Building a helical binder for an N-acetyltransferase domain

Our target is an N-acetyltransferase domain-containing protein from Lecanoromycetidae, a group of lichen-forming fungi, and the chain shown may be one domain of it. The binder is a 92-residue helical minibinder.

Target sequence: MISPIPRNDSAIRTRRLLLRAAQESDLIPLHELFSDEDVMRYCLLQTATYLHGMLASPANGSLDFVLVLVSPSSPTDPDADPPRGKVIGKAGIWSLSNSEIGFLLHRDVWGEGYMAEALTALLGPNGVFWKRGVEGVVADVDPRNEGSMGILRRFGFVETGREDRTFETHLGWCDSVYLELRSRLAKQES
Starting binder sequence: MKFDLSEMEKVDFKGSEALRNFKKKLFELAKKLETTGDMEEFQEEALAAVRETKAKVAGDPELVDQLLMFFILFVLQVYYEWKKAKREEAAQ

Predicted starting complex, target first:
Amino acid sequence: MISPIPRNDSAIRTRRLLLRAAQESDLIPLHELFSDEDVMRYCLLQTATYLHGMLASPANGSLDFVLVLVSPSSPTDPDADPPRGKVIGKAGIWSLSNSEIGFLLHRDVWGEGYMAEALTALLGPNGVFWKRGVEGVVADVDPRNEGSMGILRRFGFVETGREDRTFETHLGWCDSVYLELRSRLAKQES
Amino acid sequence: MKFDLSEMEKVDFKGSEALRNFKKKLFELAKKLETTGDMEEFQEEALAAVRETKAKVAGDPELVDQLLMFFILFVLQVYYEWKKAKREEAAQ
Repeated sequence: MISPIPRNDSAIRTRRLLLRAAQESDLIPLHELFSDEDVMRYCLLQTATYLHGMLASPANGSLDFVLVLVSPSSPTDPDADPPRGKVIGKAGIWSLSNSEIGFLLHRDVWGEGYMAEALTALLGPNGVFWKRGVEGVVADVDPRNEGSMGILRRFGFVETGREDRTFETHLGWCDSVYLELRSRLAKQES
Repeated sequence: MKFDLSEMEKVDFKGSEALRNFKKKLFELAKKLETTGDMEEFQEEALAAVRETKAKVAGDPELVDQLLMFFILFVLQVYYEWKKAKREEAAQ
């Protein structure tokens, strides 16, 4: 039931962004994103495992995208080469078994509405996830991350639970707030 | 500058000449980077090498997985060593 992951030739274009599958040239930009102390921190092996999953996305069935900042005037013609641009983040379903989304944005571009633009394309009323048969998504967010909590609420996620001490970092334990958003095409069972 | 790539040296691709040649190529590129300091050139050449090797092993998913994991770990270790060397230069 899960639709194929878009390839470079079927990437999703928004006004300022190209949402596409990861490729080998994204390795260092994505490593920098994952290693940023203010965004997220992983050890080298965890980062390599996650990046391997992103690079193998079509083969692994992941709906996880690299966010590339492009000029609004860049061609959108599907027959043209994809526009060049700067990798500024990632957004999508990183765990298909859990239907769990993750999203990260490079801190240098915070405050410009880029993540909201990307998530509108994926999760909005006509979002790609719903068109591809995703019935719902969940998120797991540290409650101290006010930015992520705010954007998830904006997109209509509802809190389904909380749990203390779910993830340990070098700075101590983190808590989780669990949130859910269902497709209007799928009926919630209660 | 001098990189510690000893953990990558231990990786043995006994069952694939293509992966052994790829490993040899990446070590040659890393050695060149130690002399030039040109990380952009290293990345371009490493990308060409992984794409060429991926085409050679495309019919064997296990080899493709081994190729990609080695590529990721190798390039990230080189990047770490390069950044460390650059920080030490800036501190002088």

Everything here is computed, the structures and the binding outcomes alike; none of it is a laboratory measurement.

The site lies on two helical stretches of the target, one running from E24 to E32 and the other from A48 to A56. It mixes greasy residues (L27, I28, L51, L55) with acids (E24, E32) and histidines (H31, H52). The binder meets it with its third and fourth helices. In the starting model, binder I72 sits among L27, A48, L51, H52 and L55, while K54 and K83 form salt bridges with E24 and E32. Each trial below is judged against the best design so far.

The first trial pairs two swaps on helix 4, D65E/Y79R. D65 only grazes the target's H52. Y79 lies against I28, H31 and E32, and hydrogen-bonds to E32. Looking at D65E/Y79R, the predicted binding verdict is strongly unfavorable, so the starting design stays. The variant has no reliable modelled pose, so we can't say what the new side chains touch, or which swap does the damage.

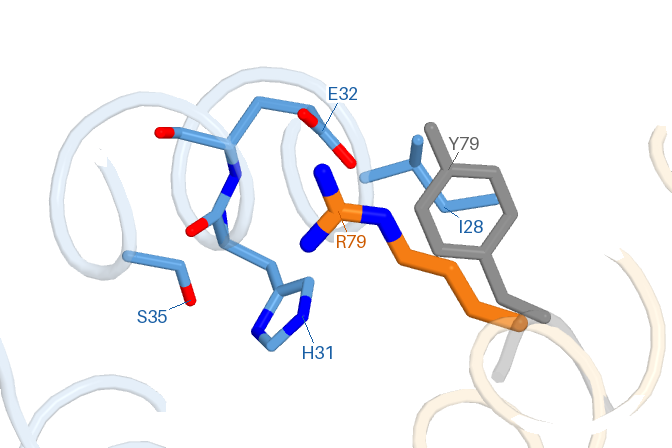
Close-up of Y79R laid onto the earlier design's pose, with the old side chain gray, the new one orange, and target residues I28, H31, E32 and S35 blue. These views use one predicted model apiece and draw its polar contacts as dashes; a bond that most other predictions lack is treated as absent in the text.

Next comes Q43F, on helix 3. Q43 makes only a marginal contact with the target's I28. Judged against the best design so far, the Q43F variant's predicted hold on the target is firmer, and F43 is carried forward. The phenylalanine now covers S25, L27 and I28, and a large nonpolar ring plausibly suits that greasy patch better than an amide. Elsewhere, Y80 reaches M40, and K83 and R87 each gain a salt bridge with E37.

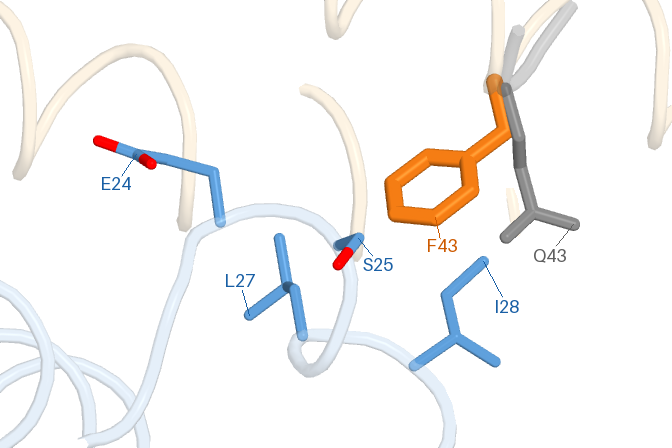
Close-up of Q43F with target residues E24, S25, L27 and I28.

The next trial joins F43Q/R87H. F43 covers S25, L27 and I28; R87, on helix 4, holds its salt bridge with E37. Relative to the best design so far, F43Q/R87H makes the predicted interaction with the target weaker, so neither swap is kept. Q43 retains only I28, and H87 has no steady contact. Lost nonpolar cover and a lost charge pair could both contribute, and this trial can't separate them.

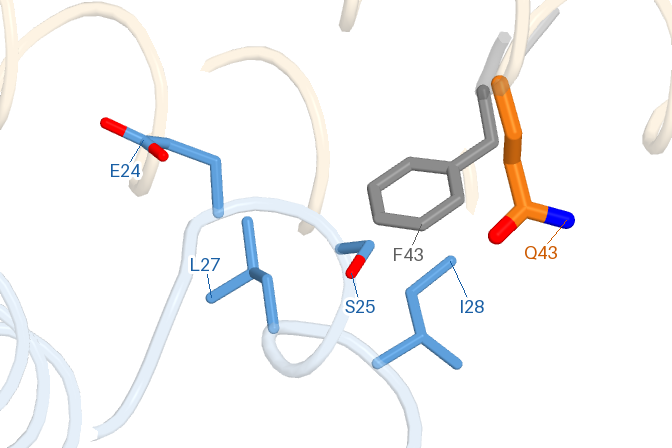
Close-up of F43Q with target residues E24, S25, L27 and I28.

Now M39L, also on helix 3. M39 has no steady contact with the target. Variant M39L is predicted to be affinity-lowering, and M39 stays. L39 has no steady contact either, though nearby F43 loses its touch on L27. That may be an indirect effect of the swap, but the contacts don't establish a cause.

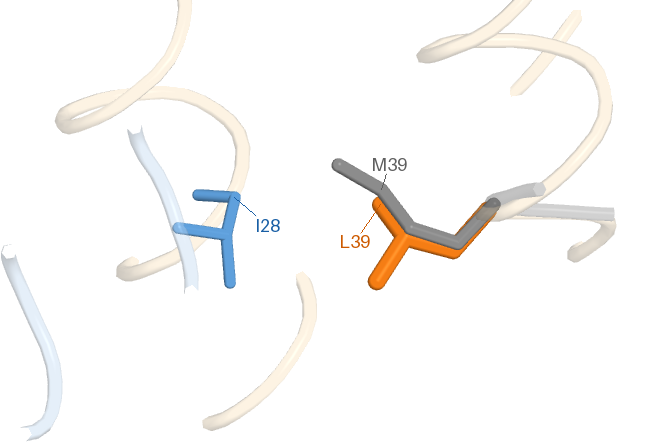
Close-up of M39L with target residue I28.

D4N takes us to a loop well away from the interface, where D4 touches nothing on the target. What happens to predicted binding with D4N is that it stays put, and the swap isn't carried forward. N4 touches nothing either. R87 adds some packing against E37, with no visible benefit. Removing one charge this far from the site plausibly matters little.

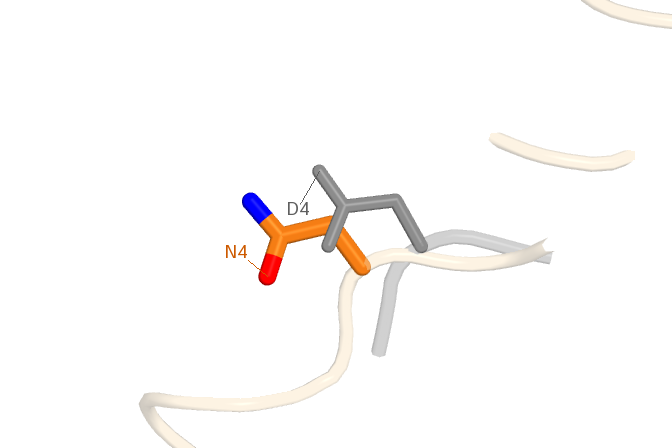
Close-up of D4N, where no target residue is close enough to be drawn.

Two swaps come together in F43L/L68A. F43 covers S25, L27 and I28 from helix 3, while L68, on helix 4, rests on E24. The effect of F43L/L68A on predicted binding, judged against the best design so far, is a large reduction, and both original residues stay. L43 keeps only I28, A68 just brushes H52, and V50 loses E24. Both new side chains are smaller, so lost contact area is a likely reason, but the blame can't be divided.

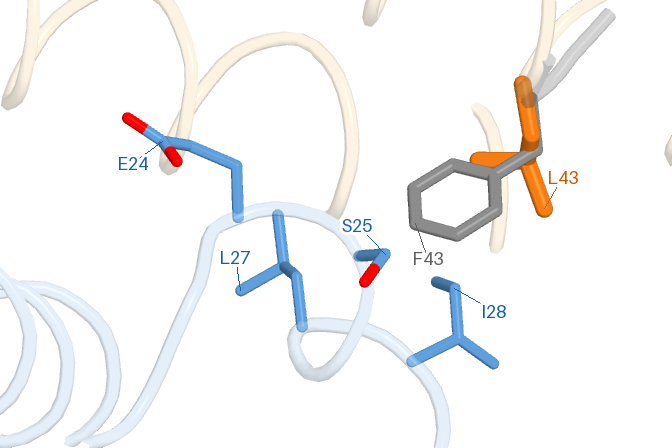
Close-up of F43L with target residues E24, S25, L27 and I28.

I72L tests the middle of helix 4. I72 nestles among L27, A48, L51, H52 and L55. Looking at I72L, the predicted binding verdict is unfavorable, and isoleucine stays. L72 keeps four of those neighbors but loses L55. Around it, F43 and F71 let go of L27 and V50 lets go of E24, while L73 gains L45 and L76 gains T47. Leucine is just as greasy, so the likely issue is its shape.

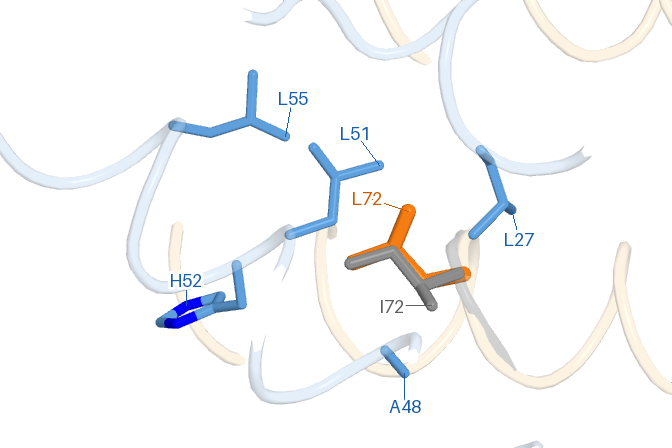
Close-up of I72L with target residues L27, A48, L51, H52 and L55.

L68F returns to the position beside E24, this time alone. L68 packs against that glutamate. Judged against the best design so far, the L68F variant's predicted hold on the target is looser, and leucine stays. F68 also packs against E24, so the listed contacts don't explain the drop. The larger ring may simply fit less well there.

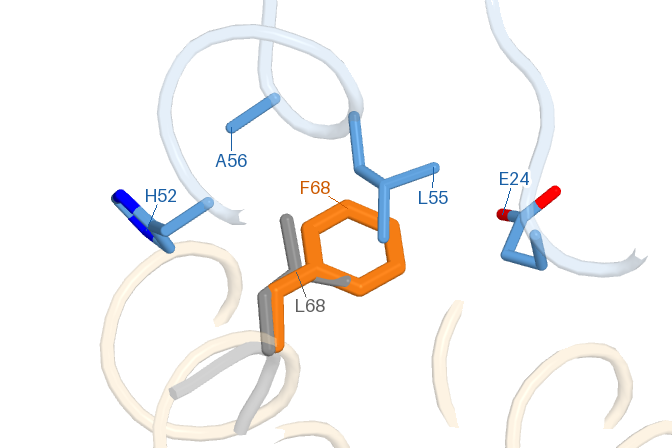
Close-up of L68F with target residues E24, H52, L55 and A56.

The following trial is L47K/I72M. L47, on helix 3, lies on E24 and S25; I72 has its five neighbors, L27, A48, L51, H52 and L55. Relative to the best design so far, L47K/I72M makes the predicted interaction with the target much weaker, and neither swap is kept. With no trustworthy pose for the variant, its new contacts are unknown. The trial can't tell us whether the lysine, the methionine or the pair is at fault.

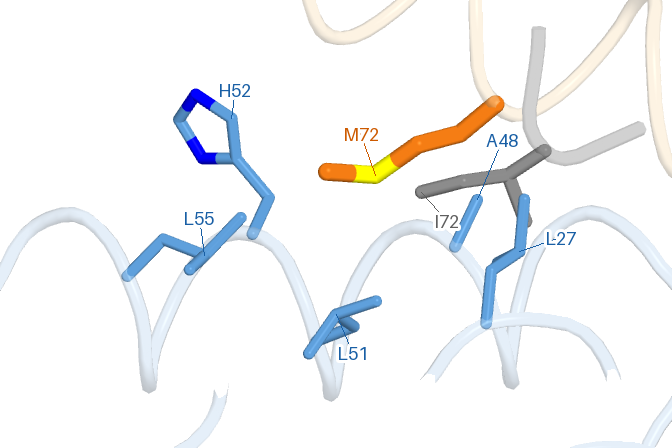
Close-up of I72M with target residues L27, A48, L51, H52 and L55.

V50Y/Y80D changes one residue on each helix. V50 packs against E24, and Y80 against M40. Variant V50Y/Y80D is predicted to be affinity-enhancing, and both swaps are carried forward. Y50 keeps its packing on E24 and adds a hydrogen bond to it; D80 packs against H31 and hydrogen-bonds to it. Those polar contacts plausibly help, even though K83 loses its salt bridge with E37 and L76 trades L27 for T47. The two swaps arrive together, so neither earns the credit alone.

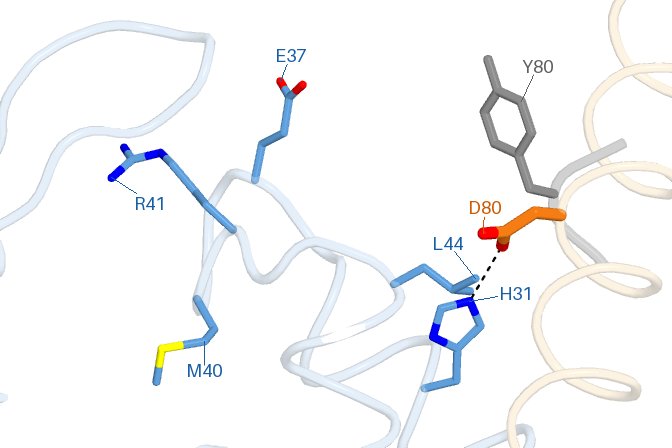
Close-up of Y80D with target residues H31, E37, M40, R41 and L44.

Y79R now appears by itself. Y79 still packs on I28, H31 and E32, with its hydrogen bond to E32. What happens to predicted binding with Y79R is that it goes down, and tyrosine stays. R79 touches I28 and H31 and forms a salt bridge with E32, while D80 loses its packing on H31. Opposite charges meet, yet that apparently doesn't make up for losing the aromatic ring.

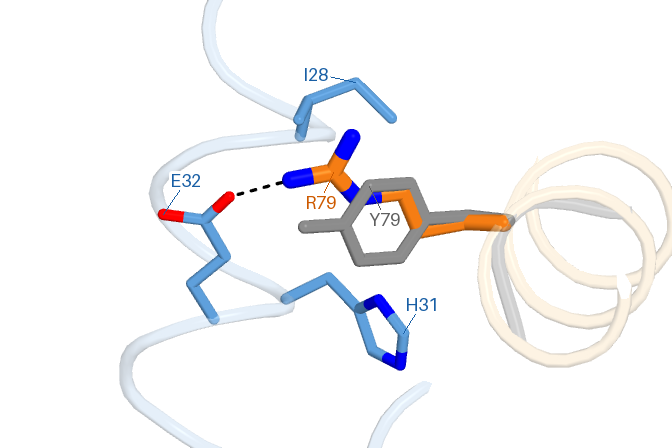
Close-up of Y79R with target residues I28, H31 and E32.

L76T sits one helical turn before D80. L76 touches H31, L44, T47 and A48. The effect of L76T on predicted binding, judged against the best design so far, is an improvement, and T76 is carried forward. T76 touches only L27 and H31, and M69, F71 and L73 each drop a contact as well. More contact clearly isn't the explanation. A smaller, more polar side chain may suit the spot beside H31, but that is a tentative reading.

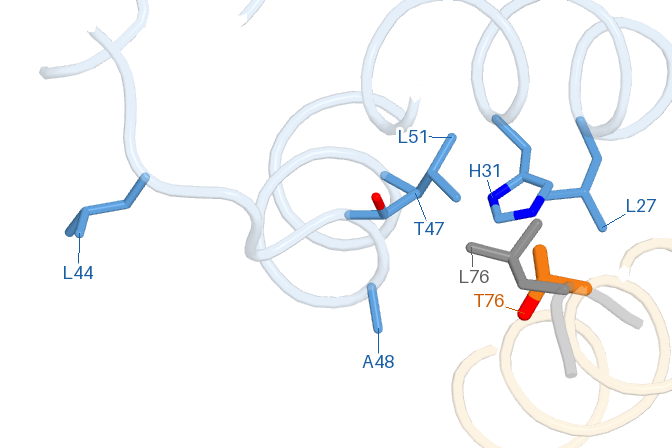
Close-up of L76T with target residues L27, H31, L44, T47, A48 and L51.

With L73K we look at the edge of the site, where L73 barely reaches A48. Looking at L73K, the predicted binding verdict is neutral, and the swap isn't carried forward. K73 packs against A48. Leucine contributes little contact here, which may be why a charged replacement costs nothing noticeable.

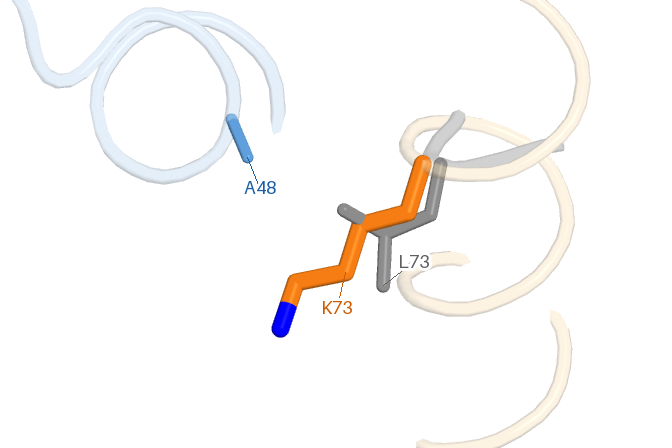
Close-up of L73K with target residue A48.

Y79R comes round again, now with T76 in place. Y79 has the same partners as before: I28, H31 and E32, including the hydrogen bond to E32. Judged against the best design so far, the Y79R variant's predicted hold on the target is much looser, and tyrosine stays. R79 again pairs with E32 but otherwise packs only on I28. V75 gains I28, and D80 loses its packing on H31. Once more, charge seems a poor substitute for the ring.

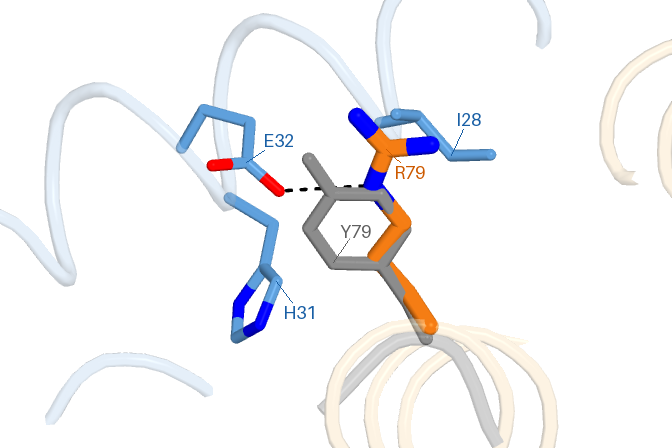
Close-up of Y79R, in the design carrying T76, with target residues I28, H31 and E32.

F43Q/T76L puts two earlier residues back at once. F43 covers S25, L27 and I28; T76 touches L27 and H31. Relative to the best design so far, F43Q/T76L makes the predicted interaction with the target weaker, so both F43 and T76 stay. Q43 keeps only I28. L76 gathers more neighbors, namely L27, H31, L44, T47 and L51, but K54 loses its salt bridge with E24. Again, extra contacts at 76 don't bring a gain, though the shares of the two swaps remain unknown.

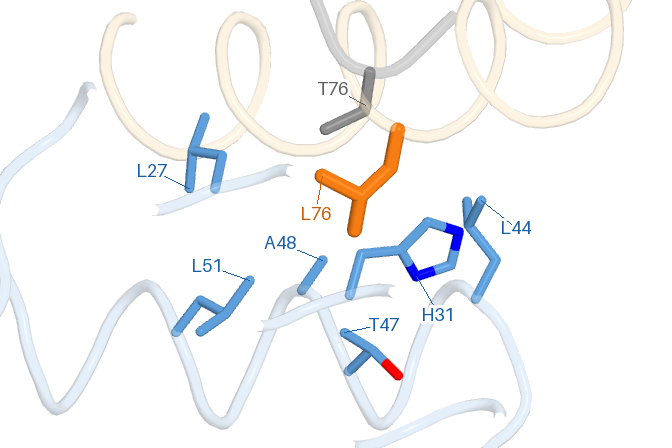
Close-up of T76L with target residues L27, H31, L44, T47, A48 and L51.

T76S makes a smaller change at the same position, where T76 touches L27 and H31. Variant T76S is predicted to be affinity-preserving, and threonine stays. S76 packs on H31 and hydrogen-bonds to it, but loses L27, as does I72. Both residues are small and carry a hydroxyl, which fits their similar standing.

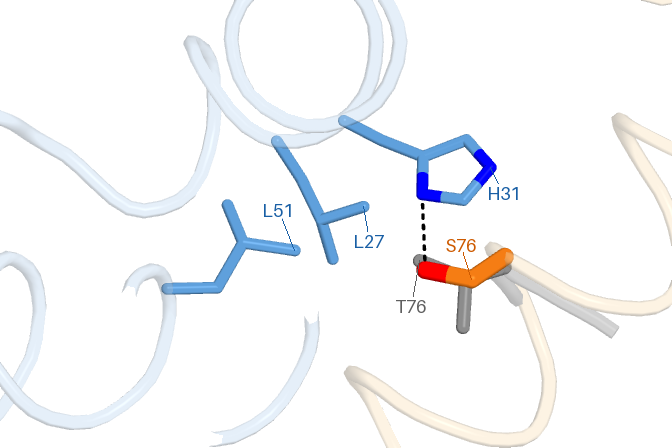
Close-up of T76S with target residues L27, H31 and L51.

D65E is now tried alone. In the current model D65 hydrogen-bonds to H52. What happens to predicted binding with D65E is that it stays put, and aspartate stays. E65 keeps the hydrogen bond and adds packing on H52, while D80 loses its packing on H31. The two side chains share the same charge and polar group, so near-equivalence is reasonable.

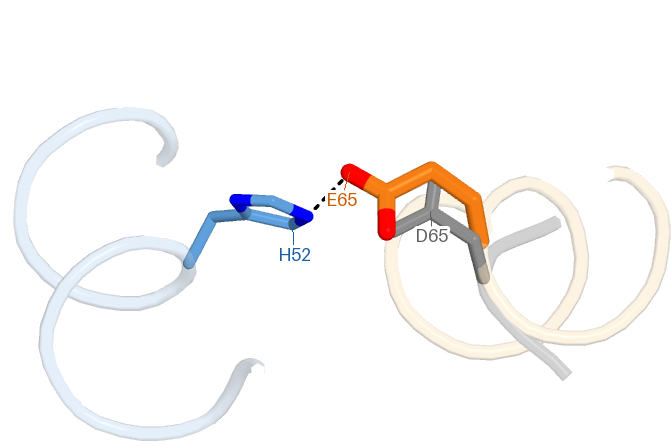
Close-up of D65E with target residue H52.

L68V trims the leucine that now packs on H52, L55 and A56. The effect of L68V on predicted binding, judged against the best design so far, is a reduction, and leucine stays. V68 reaches only H52. The shorter side chain likely gives up useful nonpolar contact with L55 and A56.

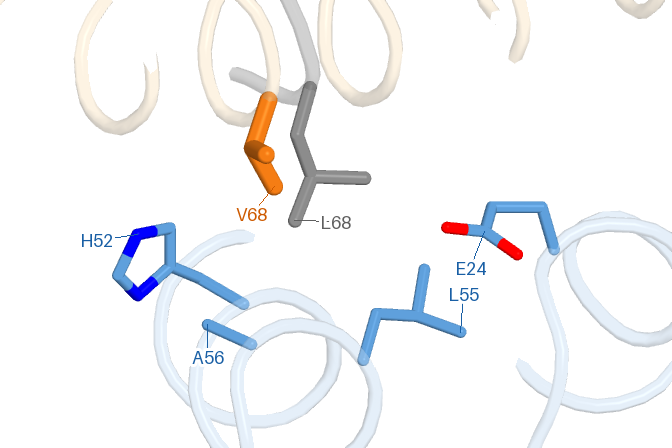
Close-up of L68V with target residues E24, H52, L55 and A56.

That leaves the design carrying Q43F, V50Y, Y80D and L76T as the overall best, with predicted binding far better than the starting design's and a confidently modelled interface.

Final binder sequence: MKFDLSEMEKVDFKGSEALRNFKKKLFELAKKLETTGDMEEFFEEALAAYRETKAKVAGDPELVDQLLMFFILFVTQVYDEWKKAKREEAAQ

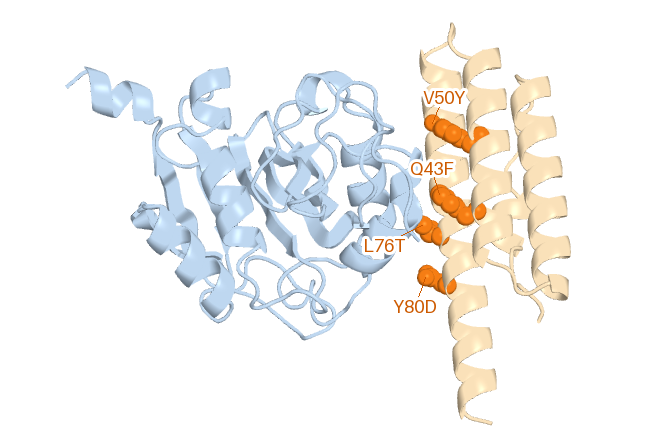
The whole final complex, with the target pale blue, the binder pale orange, and the side chains that differ from the start shown as orange spheres.

So what does this target want from a binder? The predictions favor a greasy center with polar partners around it. At 43, they favor phenylalanine over S25, L27 and I28; glutamine and leucine look poorer, though only the original Q43F swap isolates that position. At 72, keep isoleucine: leucine alone is worse, and methionine was tried only alongside L47K. At 68, keep leucine, since phenylalanine and valine each lower predicted binding, and alanine fares badly in a pair.

At 79, the predictions favor tyrosine, which combines an aromatic ring with a hydrogen bond to E32. Arginine loses both times it is tried alone, despite its salt bridge. At 76, a small hydroxyl-bearing residue, threonine or serine, looks better than leucine. Y50 beside E24 and D80 beside H31 are favored as a pair, with their separate values unknown.

L47 and K54 also contact E24 in the final model, but neither has been tested alone. Position 65 accepts either acid near H52, and 73 tolerates leucine or lysine. What to avoid is trading a well-placed ring for charge, trimming the leucine at 68, or filling space at 76 just to collect contacts. And a residue that never touches the target isn't automatically free to change: M39L still lowers predicted binding.